Engineer: The target is bacterial ammonia monooxygenase: MTRLLSAVLADYGPGMVAFWCPGCQSNHPIRVGPEGHGASWGYNGNPDKPTFTPSVLIRTGHHIPSQAGKRCWCDANRERVEQGKEPHHFTCDVCHSFVTDGRIQFLSDCTHALAGQTVDLPEWPK

The starting nanobody, numbered sequentially like the target, is: EVQLVESGGGLVQPGGSLRLSCAASGFTLRFYYSSWVRQAPGKGLEWIGEIKTGGNTNYNPSLKSLVTISRDNSKNTLYLQMNSLRAEDTATYYCTAVYPYSPGGSEPEAYWGQGTTVTVSS

Analyst: All structures and binding changes here are computed predictions, not observations.

Engineer: Binder G54 hydrogen-bonds through its backbone to target N27, V98 rests on target H63, and Y99 bonds to the target's P29 and R31 backbone while contacting R31 and W41. What affinity change is expected for G54H, V98G and Y99W together?

Analyst: A large predicted decrease, so the starting design stays. No reliable binding pose emerges. Tryptophan may not fit where tyrosine's hydroxyl bonded, but no single mutation can be blamed.

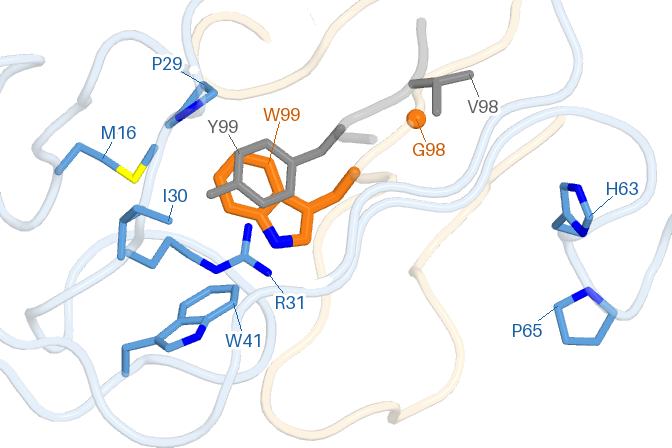
Y99W and V98G near target P29, R31, W41 and H63, with old side chains gray, new ones orange and target residues blue. Each close-up shows one of several predicted models, with close polar atoms joined by dashes; a bond that most other predictions lack is treated as absent in the text.

Engineer: Binder G104 shares a backbone hydrogen bond with target S55. If the design acquires G104K, which way would binding move?

Analyst: Probably nowhere; the prediction is flat, and the mutation isn't kept. Lysine reaches target P54 but loses the S55 bond, perhaps an even trade.

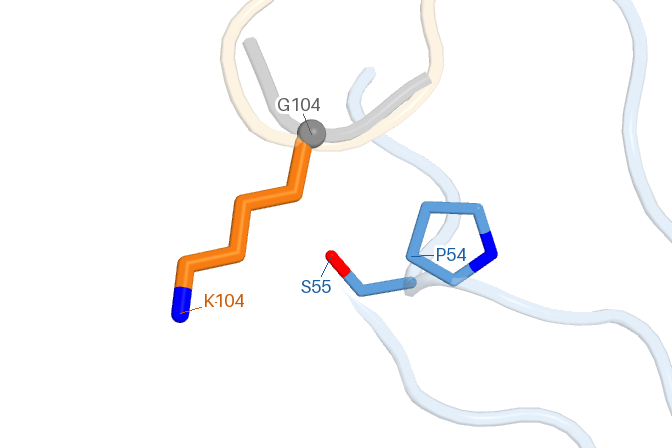
G104K beside target P54 and S55.

Engineer: How does G54D, replacing the CDR2 glycine bonded to target N27, stack up against the starting design?

Analyst: Ahead in predicted binding, making it the best design so far. Aspartate keeps that backbone bond and adds a hydrogen bond to target S26, which likely explains the gain.

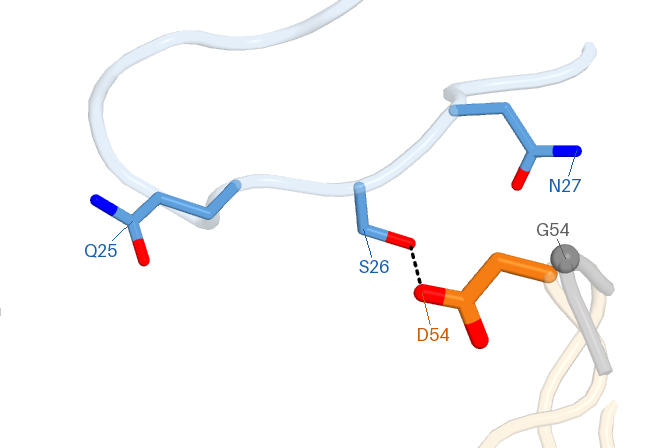
G54D beside target Q25, S26 and N27.

Engineer: In CDR3, P100 lies against target I58, G104 bonds to target S55, and A110 currently has no stable contact. Does a variant with P100V, G104K and A110Y bind better or worse?

Analyst: Better, by prediction, and all three carry forward. V100 still meets I58, K104 keeps the S55 bond and touches target P54, and Y110 covers target P65 and A68. Binder F31 also gains contact with target P29, and binder T53 a backbone bond to target N27. Tyrosine's broad ring plausibly helps, though its contribution isn't isolated.

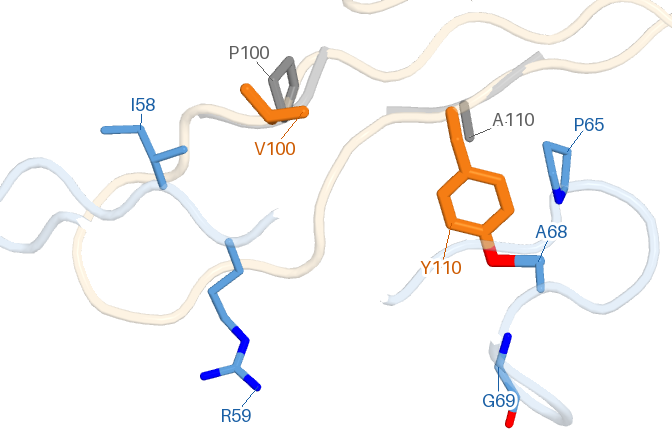
P100V and A110Y with target I58, P65 and A68.

Engineer: Binder V100 touches target I58, Y101 bonds to the target's N27 backbone amid H28, P29 and I58, and K104 holds target P54 and S55. Do V100P, Y101F and K104L together gain affinity?

Analyst: No, predicted affinity falls sharply, and they are dropped. F101 remains packed without its hydrogen bond, P100 and L104 only graze the target, and binder T53 loses its backbone bond. Several small losses may add up.

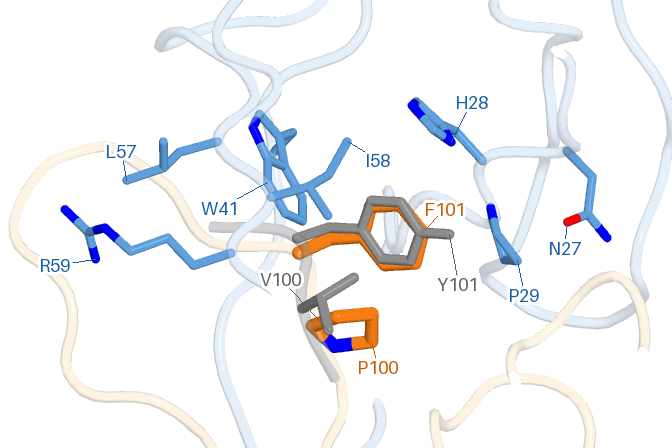
Y101F and V100P with target N27, H28, P29 and I58.

Engineer: Binder Y32, in CDR1, hydrogen-bonds to target R31 and H37, while Y59 in CDR2 brushes target H89. Will Y32A with Y59A engage the target more strongly?

Analyst: No, less strongly in the model, so both tyrosines stay. Neither alanine holds a contact, and the pose shifts, making new contacts but breaking others with target N27, P29 and P65. Y32 probably helps orient the binder.

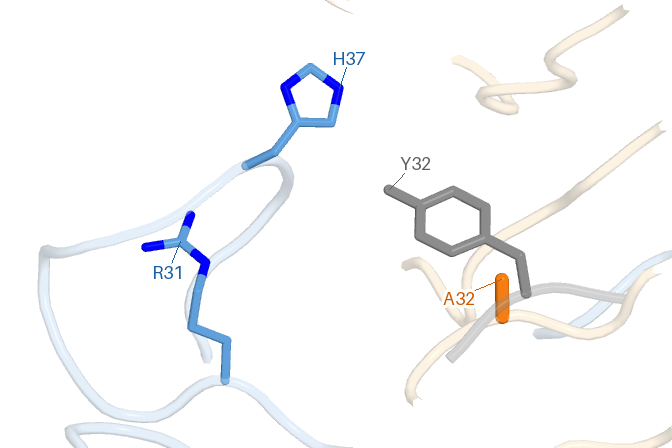
Y32A near target R31 and H37.

Engineer: Binder D54 bonds to target S26 and N27, and nearby binder T57 has no lasting contact. What change is expected from D54K with T57I?

Analyst: A predicted affinity increase, so this becomes the best design so far. K54 keeps the N27 bond, lies along S26 and hydrogen-bonds to the target's Q25 backbone. I57 still has no stable partner, so lysine's reach is the likelier explanation, though unproven.

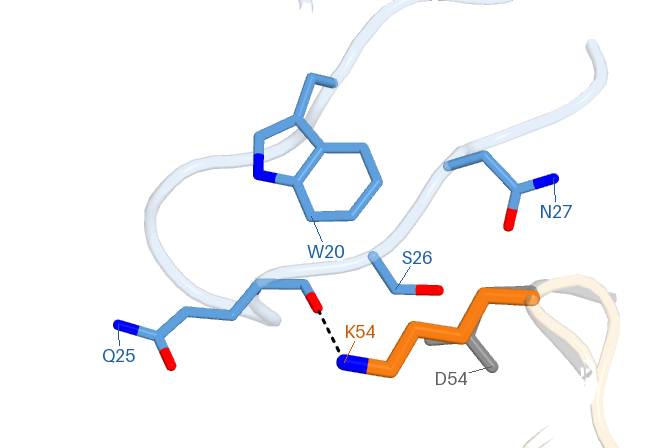
D54K with target W20, Q25, S26 and N27.

Engineer: Binder T96 contacts target P65, and Y99 sits against target P29, R31 and W41, bonding to backbone there. With T96S and Y99V, where would binding move?

Analyst: Steeply downward, the model suggests, with no dependable pose, so neither is kept. Valine has neither tyrosine's length nor its hydroxyl, which may remove an anchor, although T96S could contribute.

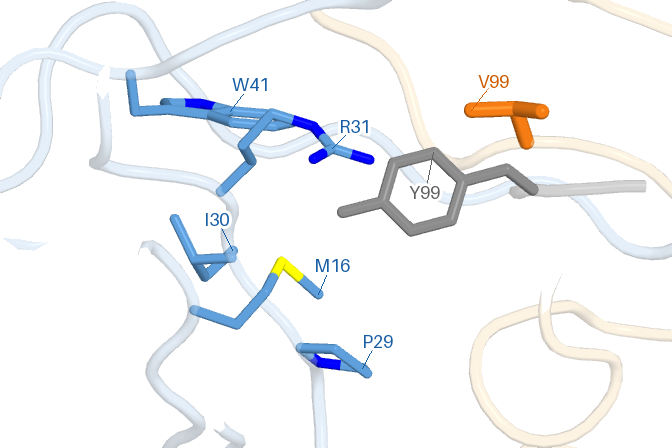
Y99V near target P29, R31 and W41.

Engineer: Binder P108 has no persistent contact, while Y110 covers target P65 and A68. How does P108T with Y110L compare with the best design so far?

Analyst: Far behind in predicted binding, and it is set aside. Its placement is too uncertain to read contacts from. Losing proline's rigidity, tyrosine's flat surface or both might unsettle CDR3.

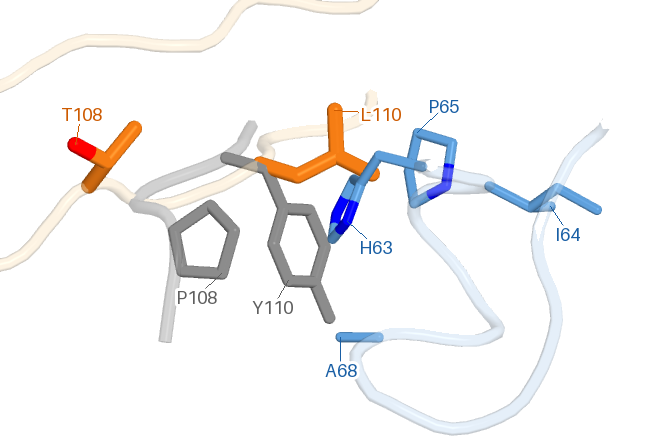
Y110L and P108T laid onto the earlier design's pose, near target P65 and A68.

Engineer: Binder S106, in CDR3, only skims target A39. Does S106L bind better or worse?

Analyst: Neither; predicted binding is about the same, and serine stays. Leucine also just skims A39, so its extra hydrophobic surface apparently finds little to cover.

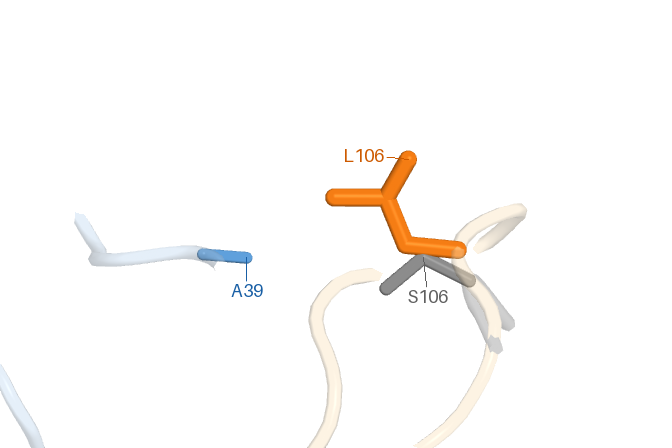
S106L beside target A39.

Engineer: Binder G26 lightly touches target H37, and E109 forms a salt bridge with target R31. Is G26Q with E109N a gain in affinity?

Analyst: No, computed affinity drops, and the pair is discarded. Q26 gains a backbone bond to H37, but neutral N109 hardly reaches R31. The lost charge pairing probably outweighs the new bond.

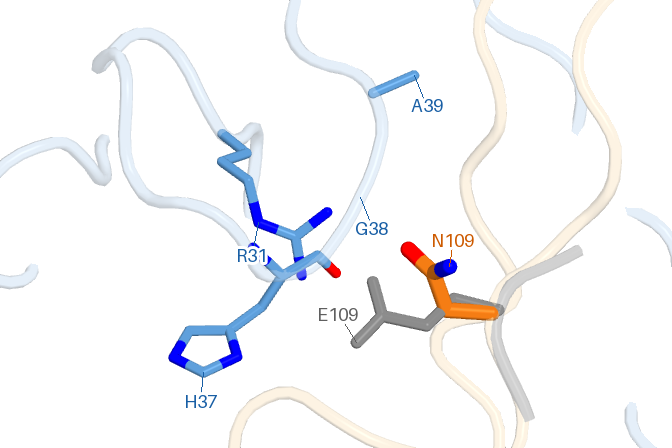
E109N with target R31, H37 and G38.

Engineer: Binder T53 bonds to target N27 and leans on target P29, while S102 bonds to the target's L57 backbone. Will T53P with S102F bind more strongly?

Analyst: No, much less strongly by prediction, so neither carries forward. P53 loses its contacts, and CDR1 loses some with target M16, P29 and R31. F102 keeps the backbone pairing and meets target L57 and R59, but lacks serine's side-chain bond. New bonds elsewhere, to target R59 and G38, apparently cannot compensate.

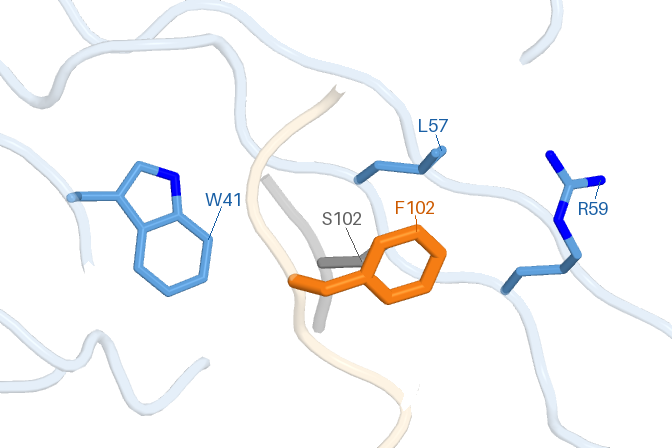
S102F with target W41, L57 and R59.

Engineer: Binder Y101 bonds to the target's N27 backbone and nestles among its H28, P29 and I58. How does Y101L stack up?

Analyst: Roughly level in modelled binding, so tyrosine stays. Leucine loses the bond but keeps the packing and adds target I30, W41 and V56. Hydrophobic fit seems able to replace that hydrogen bond.

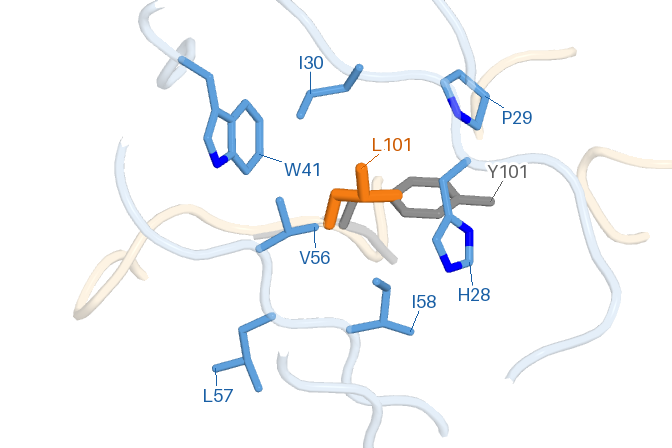
Y101L among target H28, P29, I30, W41, V56 and I58.

Engineer: Does T53S alone, changing the binder threonine that holds target N27 and P29, bind better or worse?

Analyst: Much worse, the model predicts, and it isn't kept. Serine retains a hydrogen bond to N27 but loses the backbone bond and the P29 contact, though binder K54 now touches target W20. Threonine's methyl group likely both packs and positions the loop.

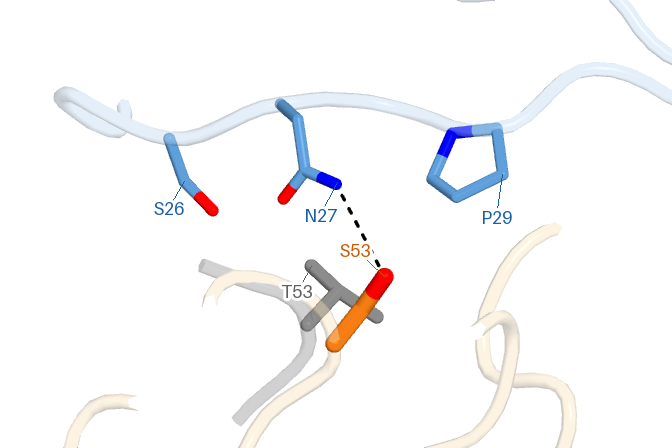
T53S beside target S26, N27 and P29.

Engineer: Is T53A, at that same contact with target N27 and P29, a gain-of-affinity mutation?

Analyst: No, it greatly reduces predicted affinity, so threonine remains. Alanine keeps no stable contact. Together with serine, this suggests the site needs threonine's branched shape, probably along with its hydroxyl.

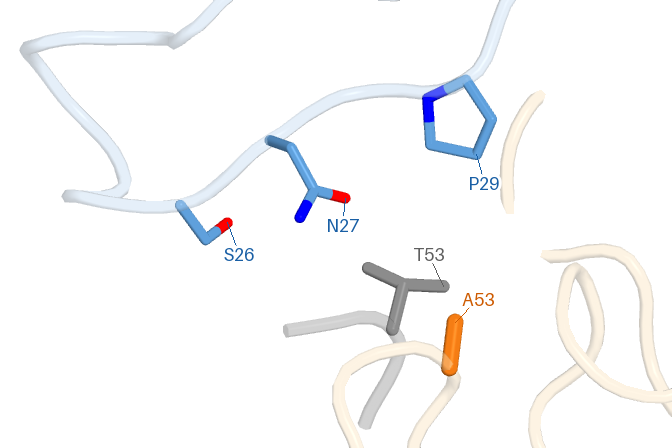
T53A beside target S26, N27 and P29.

Engineer: Binder V100 rests on target I58, and S102 bonds to the target's L57 backbone. Will V100D with S102N strengthen binding?

Analyst: No, it is expected to be far weaker, and both are dropped. D100 trades I58 for packing and a backbone bond with target R59. N102 keeps the backbone pairing without serine's side-chain bond, and binder Y101 loses its bond to target N27. A charge beside hydrophobic I58 may be costly, but the effects aren't separated.

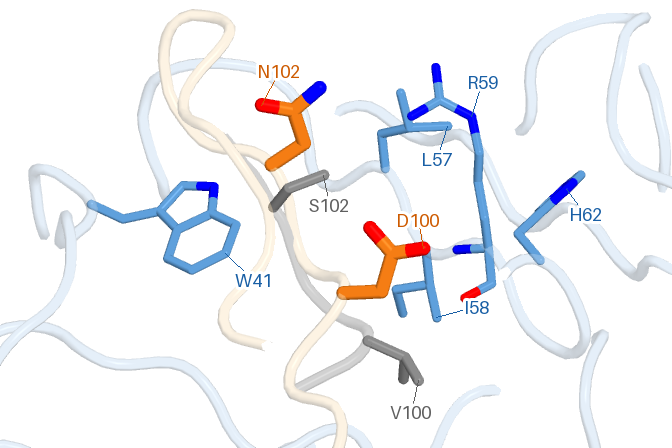
V100D and S102N with target L57, I58 and R59.

Engineer: Which design comes out best overall?

Analyst: The one carrying G54K, T57I, P100V, G104K and A110Y, predicted to bind far better than the start, with a confidently modelled interface: EVQLVESGGGLVQPGGSLRLSCAASGFTLRFYYSSWVRQAPGKGLEWIGEIKTKGNINYNPSLKSLVTISRDNSKNTLYLQMNSLRAEDTATYYCTAVYVYSPKGSEPEYYWGQGTTVTVSS

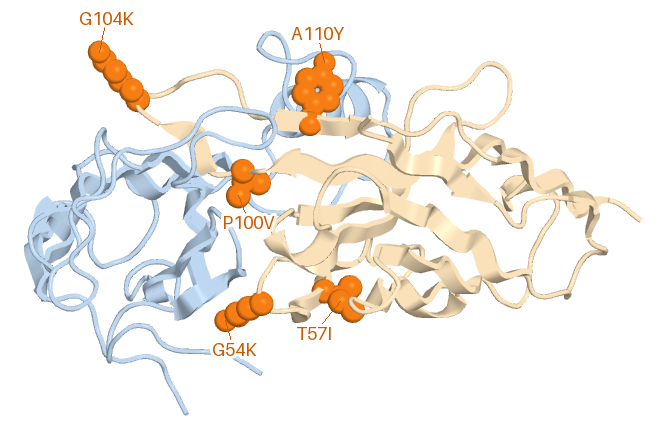
The final complex, with the target pale blue, the binder pale orange and side chains that differ from the start as orange spheres.

Engineer: What does this target want from a binder?

Analyst: Most clearly, the predictions favor threonine at binder position 53, against target N27 and P29, with a side chain at 54 that can hydrogen-bond to target Q25 or S26. Position 101 accepts tyrosine or leucine in a largely hydrophobic pocket.

From combined mutations, and so less certainly, they favor binder Y99 against target P29, R31 and W41, valine at 100 on target I58, and small S102 bonding to target L57. They also favor binder Y110 over target P65 and A68, and Y32 and acidic E109 around target R31.

They disfavor shrinking binder T53, even to serine, and variants that replace Y99, put a negative charge at 100 or break the salt bridge. Extra bulk at the rim, as in S106L or G104K alone, brings no predicted gain.